# A minibinder on the surface of dihydroneopterin aldolase

The surface covered by this binder ran from a short helix, across the neighbouring strands, to a proline-containing loop. It belonged to 7,8-dihydroneopterin aldolase from Prevotellaceae, an enzyme of folate synthesis. Nothing here was measured in a laboratory: every structure and every effect on binding was computed.

The target sequence: MHIHPTEIRLSDLRFRAYHGVLPQERVVGNDYCVNLSLTLSAVADATYTDQLEGTVNYAEAYQIVQAEMAAPSALLEHVAQRILTRLFNRFDLVEKAAVEVIKINPPFSADGAKAAVCLTATR

The starting binder, 66 residues long: NIPQDPESVRILAEIRRIGEEAGGRLDEEAIERILALFRRLAERHPDEETRMYVAQYQRRLERFRQ

Backbone model:
């Protein structure tokens, strides 16, 4: 049996955040959903050792996303870029990452609409 | 331009507080409160952004009651 490079997903991460270009939007905020996919350079050692040091710590990955979502930006592309940069800098094991930042009910929209940016990067 | 008079600043701050308290999940009561606040803001500052919020929150409240 040969296990391929590990993919780690954090899905439906929910935040209240203040990104946007509209003045009131930056004060009242929006609800966001962030989806994250991390592909490692190989199968994580933790698969065999059951040790946290042999994988990407999910809590640390979440804390990176949380910190960048807490820092307001005009454009979601910029937020997504900041998240990717920090993930690659923190986790040497990560070979490829994708982040999707979803703004729920943007100001211009009818109820239930979403505006999203997805960035994908390789090391 | 964001409204800068003290009452409008208080209205926007209260809307922000309601959103934060809800933790990303506004119930019908919270939507109704926010709508009332945006309507008060629109009376003072009938600008396009404020009107967008009134329309959106009115729609959200209507969907709860259907």
């Amino acid at each position: 049996m040969h296990i391929h490079p590990t993919e780690i997903r954090l899905s439906d991460l929910r935040f209240r955040a203040y990104h946007g270009v509209l003045p009131q939007e930056r004060v009242v905020g929006n609800d966001y959903c962030v989806n994250l996919s991390l592909t490692l350079s190989a199968v994580a050692d933790a698969t065999y050792t059951d040790q946290l040091e042999g994988t990407v710590n999910y809590a640390e990955a979440y804390q990176i996303v949380q910190a960048e979502m807490a820092a307001p930006s005009a454009l979601l592309e910029h937020v997504a870029q900041r998240i990717l940069t920090r993930l690659f800098n923190r986790f040497d094991l990560v070979e490829k990452a994708a982040v999707e930042v979803i703004k729920i009910n943007p100001p211009f929209s009818a109820d239930g609409a979403k505006a999203a940016v997805c960035l994908t990067a390789t090391r | 331009n964001i409204p800068q008079d003290p009452e409008s600043v208080r209205i926007l701050a209260e809307i922000r507080r309601i959103g934060e308290e809800a933790g990303g999940r506004l119930d019908e009561e919270a939507i109704e409160r926010i709508l009332a606040l945006f309507r008060r803001l629109a009376e003072r500052h009938p600008d396009e952004e404020t009107r967008m919020y009134v329309a959106q929150y009115q729609r959200r409240l209507e969907r709860f009651r259907q």

In the starting model, the binder's first helix lay against target Y18 and the short helix bearing Q24, V27 and V28. Its third helix stretched from target L22 to the loop running from N105 to D111. Each trial made one swap in the best design so far, which we'll call the reference.

## The short helix and the proline loop

Trial 1 swapped R to Y at position 16, in the first helix, and predicted affinity was far lower. The arginine had rested against target Y18 and V27 and hydrogen-bonded to the V27 backbone. The tyrosine variant could not be placed reliably, so we can only infer that a rigid ring was a poor substitute for a long, flexible donor.

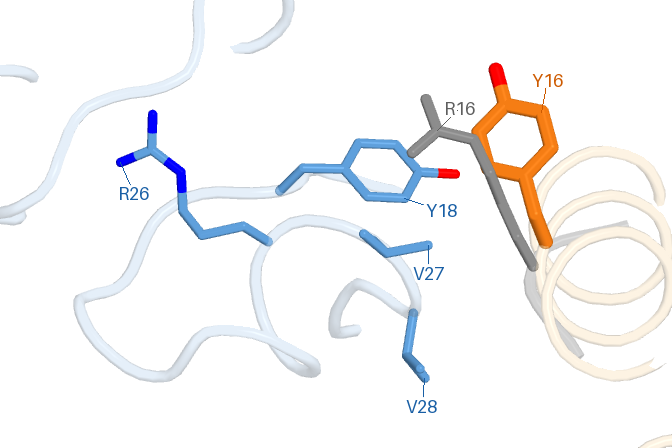
R to Y at position 16, with the old side chain gray, the new one orange, and target Y18, R26, V27 and V28 blue. Only one of the repeated predictions is pictured each time, with dashes for its possible hydrogen bonds; the text goes by what most predictions agree on, which may be fewer bonds.

Trial 2, Q to N at position 56 in the third helix, had a positive predicted effect. Glutamine had hydrogen-bonded to the backbone of target N105 and P106, whereas the shorter amide bonded to that of P106 and S109. Farther away, binder R25 and L26 gained contacts with target D12, R14 and D31, while binder M52 and R60 lost some packing. Perhaps the shorter side chain let the whole binder settle differently. This design became the reference.

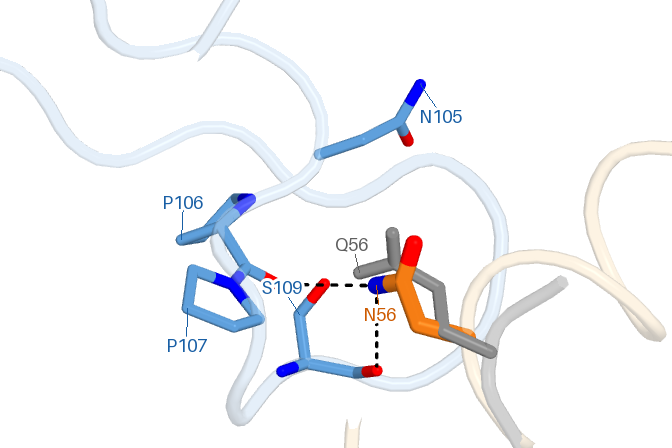
Q to N at position 56, beside target N105, P106, P107 and S109.

In trial 3, E to D at position 20 left predicted affinity about the same. Both acids hydrogen-bonded from the first helix to target Y18. Aspartate gave up packing against that ring, and binder R16 stopped leaning on target V27, apparently at little cost. Like every neutral swap, it was not carried forward.

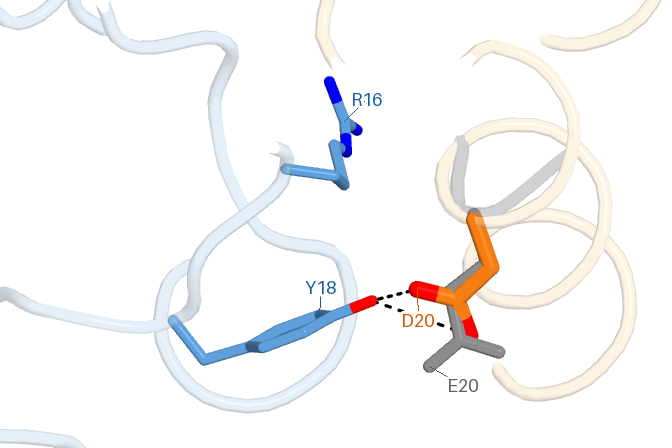
E to D at position 20, with target R16 and Y18.

Trial 4 changed M to V at position 52, in the third helix, and the predicted effect was neutral. Methionine had lain against target F108. Valine touched both F108 and P107, and binder N56 gained a bond to the P107 backbone, but the extra contacts brought no clear benefit.

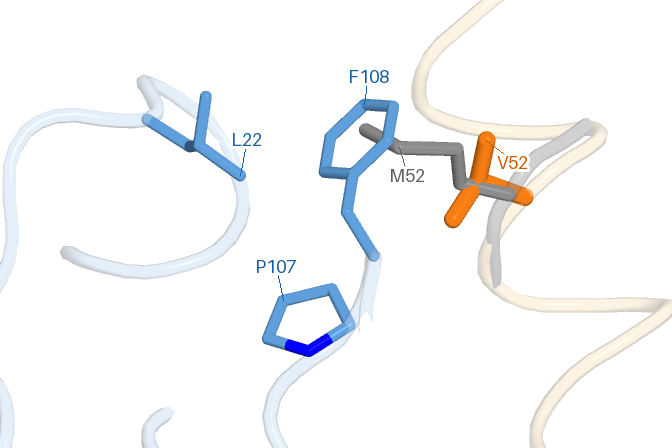
M to V at position 52, near target L22, P107 and F108.

With L to M at position 12, trial 5 hardly moved predicted affinity. From the first helix, leucine had touched target Q24, while methionine also reached V27 and V28. Binder R16 lost its packing against V27, so one contact may simply have replaced another.

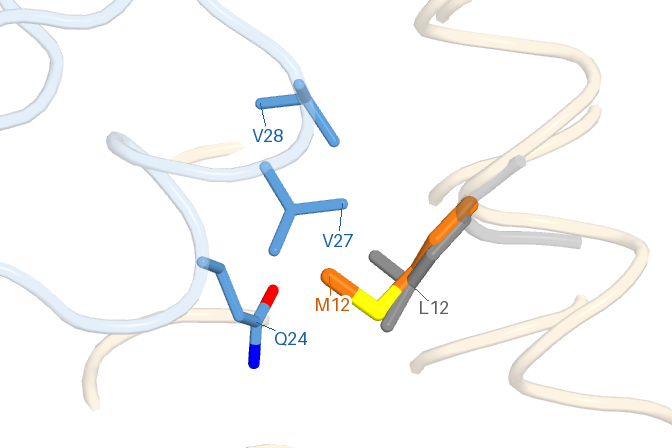
L to M at position 12, with target Q24, V27 and V28.

## The strands and the central patch

Trial 6 swapped G to D at position 24, in the loop after the first helix, with no appreciable predicted effect. Glycine had only grazed the target's strands. Aspartate formed a salt bridge with target R14, and binder R60 gained one with target D111. However, binder R25 and L26 lost their contacts with target D12, R14 and D31, which plausibly cancelled the gains.

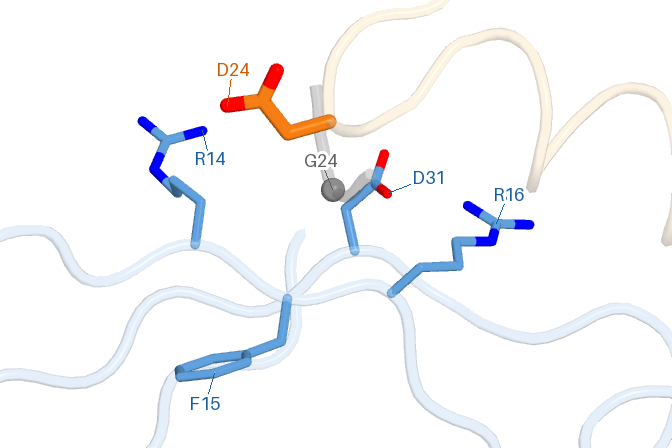
G to D at position 24, beside target R14, F15, R16 and D31.

Trial 7, Y to L at position 53 in the third helix, lowered predicted affinity. Tyrosine had spanned target Q24, V28 and P107 and hydrogen-bonded to the E25 backbone. Leucine kept only Q24 and P107, and the first helix lost some packing too. The ring's reach probably helped bridge the target's helix and loop, and the tyrosine stayed.

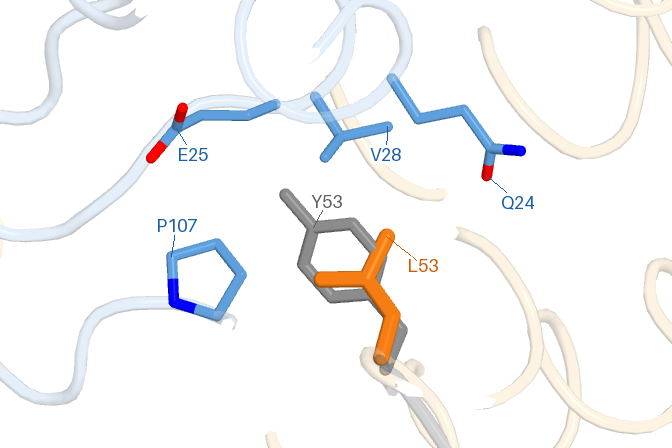
Y to L at position 53, among target Q24, E25, V28 and P107.

## Around target N105, D111 and Y18

For trial 8, R to S at position 60 in the third helix, the predicted effect was strongly negative. Arginine had lain against target N105, and the serine variant found no dependable binding arrangement. Serine may have been too short to fill that space.

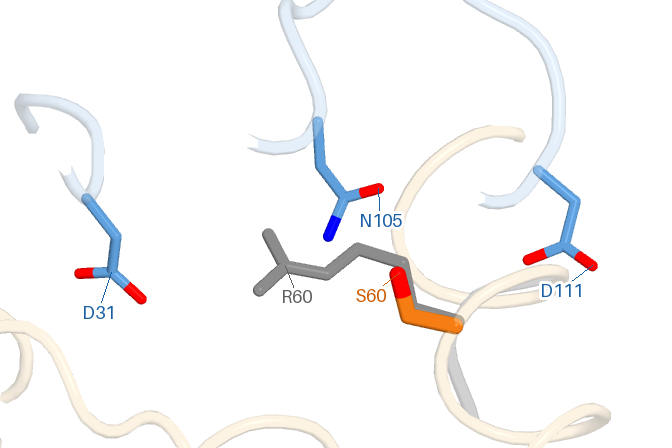
R to S at position 60, overlaid on the reference pose, with target D31, N105 and D111.

Trial 9 swapped R to M at position 16, and predicted affinity fell steeply. The model left this variant's placement uncertain. Methionine is long and flexible, but its side chain cannot donate the hydrogen bond that arginine made to the backbone of target V27, a likely reason for the loss.

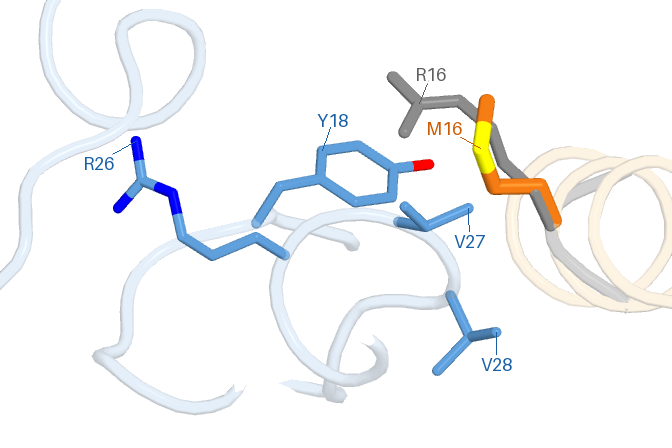
R to M at position 16, overlaid on the reference pose, with target Y18, R26, V27 and V28.

Trial 10, R to F at position 63 near the end of the third helix, left predicted affinity essentially level. Phenylalanine still rested against target D111 but could not keep arginine's salt bridge. That charge pair seemed to contribute little, as is common where water competes for both partners.

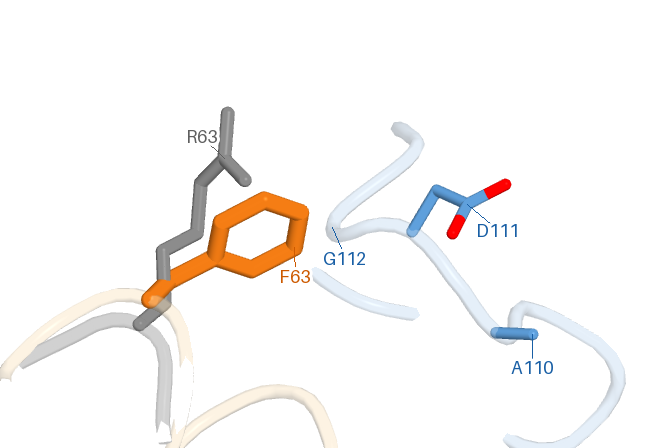
R to F at position 63, near target A110, D111 and G112.

In trial 11, R to Q at position 60 made predicted affinity far higher. Glutamine kept the packing against target N105 and added a hydrogen bond to it, while binder M52 picked up target P107. Taken with the serine result, this suggested that the site needed both sufficient length and a well-placed polar group. An amide can donate and accept, which suits an asparagine partner. The new reference carried N56 and Q60.

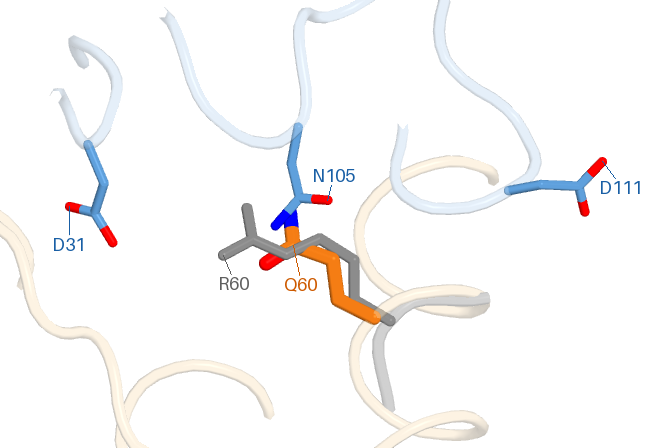
R to Q at position 60, with target D31, N105 and D111.

Trial 12 changed R to Q at position 16, with a large negative predicted effect. Glutamine still touched target Y18 but lost both the packing and the backbone bond at V27, and binder L12, L26 and E49 also shed contacts. Tyrosine, methionine and glutamine had all fared badly here, suggesting that arginine's combination of reach and a charged donor mattered.

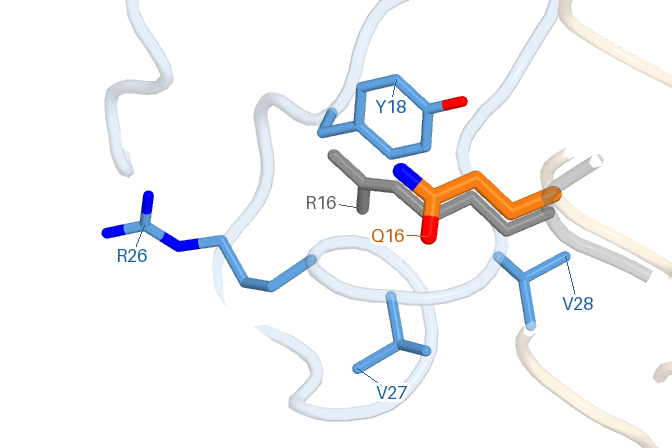
R to Q at position 16, beside target Y18, R26, V27 and V28.

## The strand face and the L22 patch

Trial 13 swapped G to V at position 19, in the first helix, and predicted affinity was much lower. Glycine had just brushed the target's R16, and valine pressed against it. Meanwhile binder E20 lost packing with target Y18, binder G24 its backbone bond to target R14, and binder R25 its salt bridge to target D12. The added bulk probably pushed this stretch away from the surface.

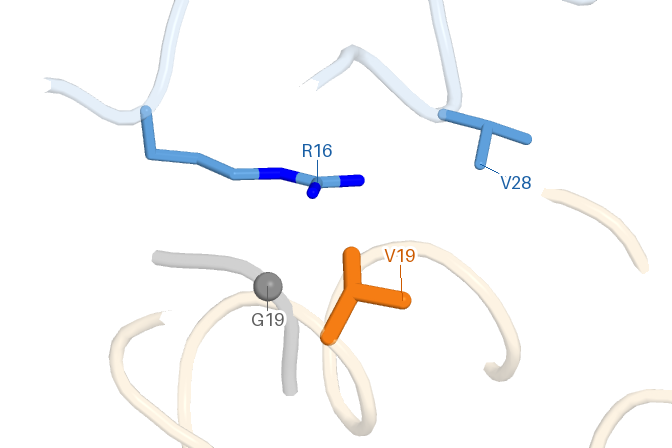
G to V at position 19, with target R16 and V28.

In trial 14, E to I at position 49, early in the third helix, the predicted effect was positive. Glutamate had touched target L22, P23 and Q24 and hydrogen-bonded to the backbone of Q24 and E25. Isoleucine kept only the packing with L22 and Q24, and binder T50 and Y53 lost hydrogen bonds as well. In return, Y53 reached target L22, and binder R16 bonded to the backbone of target R26. Burying a charge is costly, so a nonpolar neighbour for L22 may have outweighed the lost bonds. I49 joined the reference.

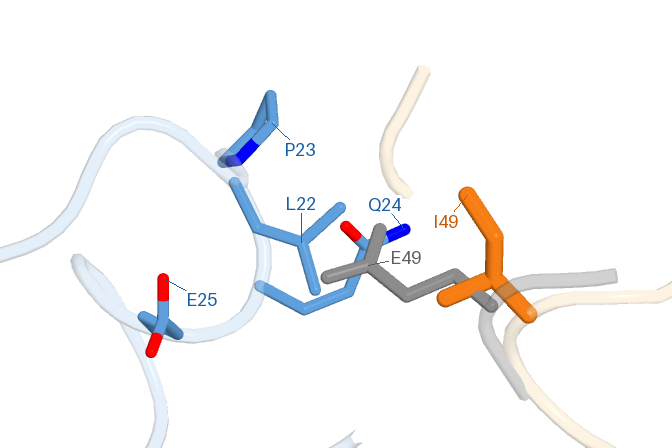
E to I at position 49, beside target L22, P23, Q24 and E25.

Trial 15, G to A at position 24, sharply lowered predicted affinity. In this reference, the loop glycine made a backbone hydrogen bond to target R14. Alanine instead rested against R14 and F15, and binder E20, L26 and I49 lost packing with target Y18, D31 and L22, respectively. Size alone could not explain this, since the larger aspartate had been tolerated. That swap, though, had brought a salt bridge, and its earlier reference had no such backbone bond to lose.

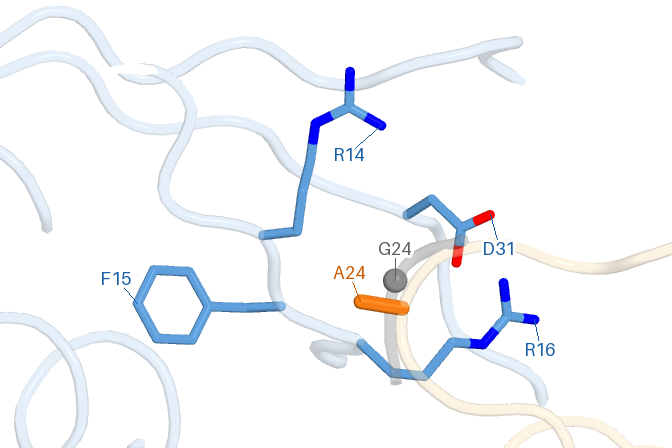
G to A at position 24, with target R14, F15, R16 and D31.

## The loop from F108 to D111

Trial 16 swapped R to K at position 59, in the third helix, and predicted affinity held roughly steady. Arginine had hydrogen-bonded to the backbone of target A110, whereas lysine only skimmed A110 and D111, and binder R63 lost touch with target G112. These contacts appeared dispensable.

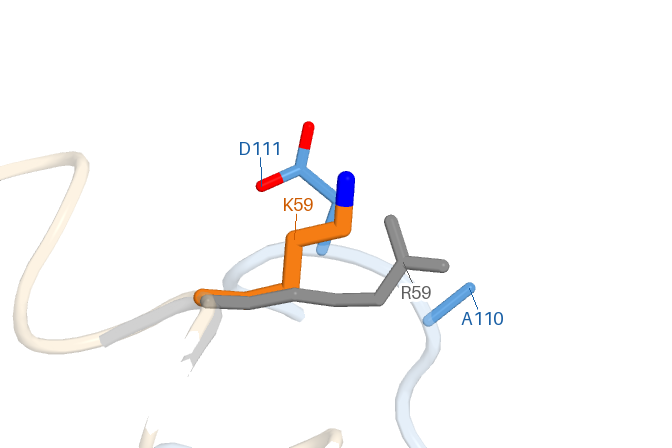
R to K at position 59, near target A110 and D111.

For trial 17, M to K at position 52, the predicted effect was negligible. Lysine lay against target F108 as methionine had, presumably through its hydrocarbon stem. Binder I49 also reached F108, and binder R59 bonded to the backbone of target S109, without evident gain.

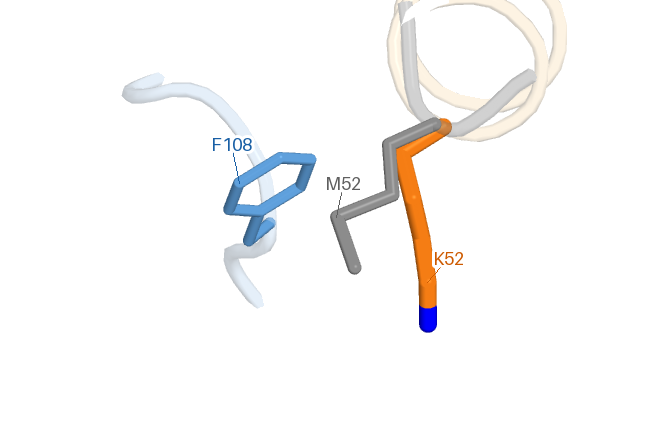
M to K at position 52, beside target F108.

## What this surface wants

The best design was the one from trial 14, with predicted affinity far higher than at the start and a confidently modelled interface. It combined Q to N at position 56, R to Q at position 60, and E to I at position 49.

Its sequence: NIPQDPESVRILAEIRRIGEEAGGRLDEEAIERILALFRRLAERHPDEITRMYVANYQRQLERFRQ

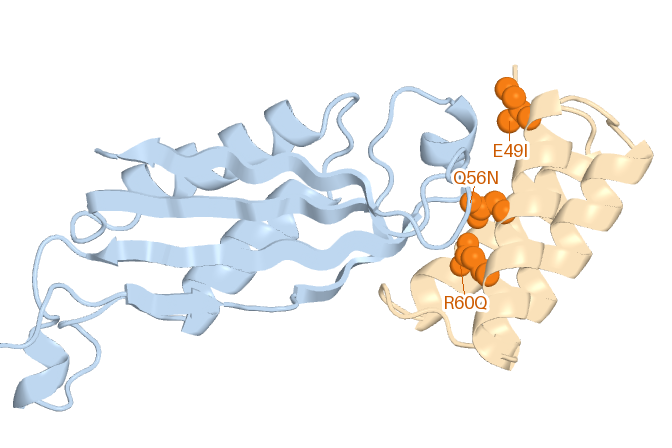
The final complex, with the target pale blue, the binder pale orange, and the swapped side chains I49, N56 and Q60 as orange spheres.

The predictions favored amides of matched length along the target's proline loop: asparagine at binder position 56 for the backbone around P106, and glutamine at 60 for N105. At the short helix, they favored arginine at 16 to reach the target backbone, tyrosine at 53 to span V28 and P107, and nonpolar isoleucine at 49 beside L22. Against the strands, they favored keeping glycine at 19 and 24.

Binder positions 12, 20, 52, 59 and 63 tolerated the swaps tried without benefiting. The changes to avoid, by these predictions, were replacing the arginine at 16, shrinking 53 to leucine or 60 to serine, and adding nonpolar bulk at 19 or 24, where new local contacts came at the expense of their neighbours.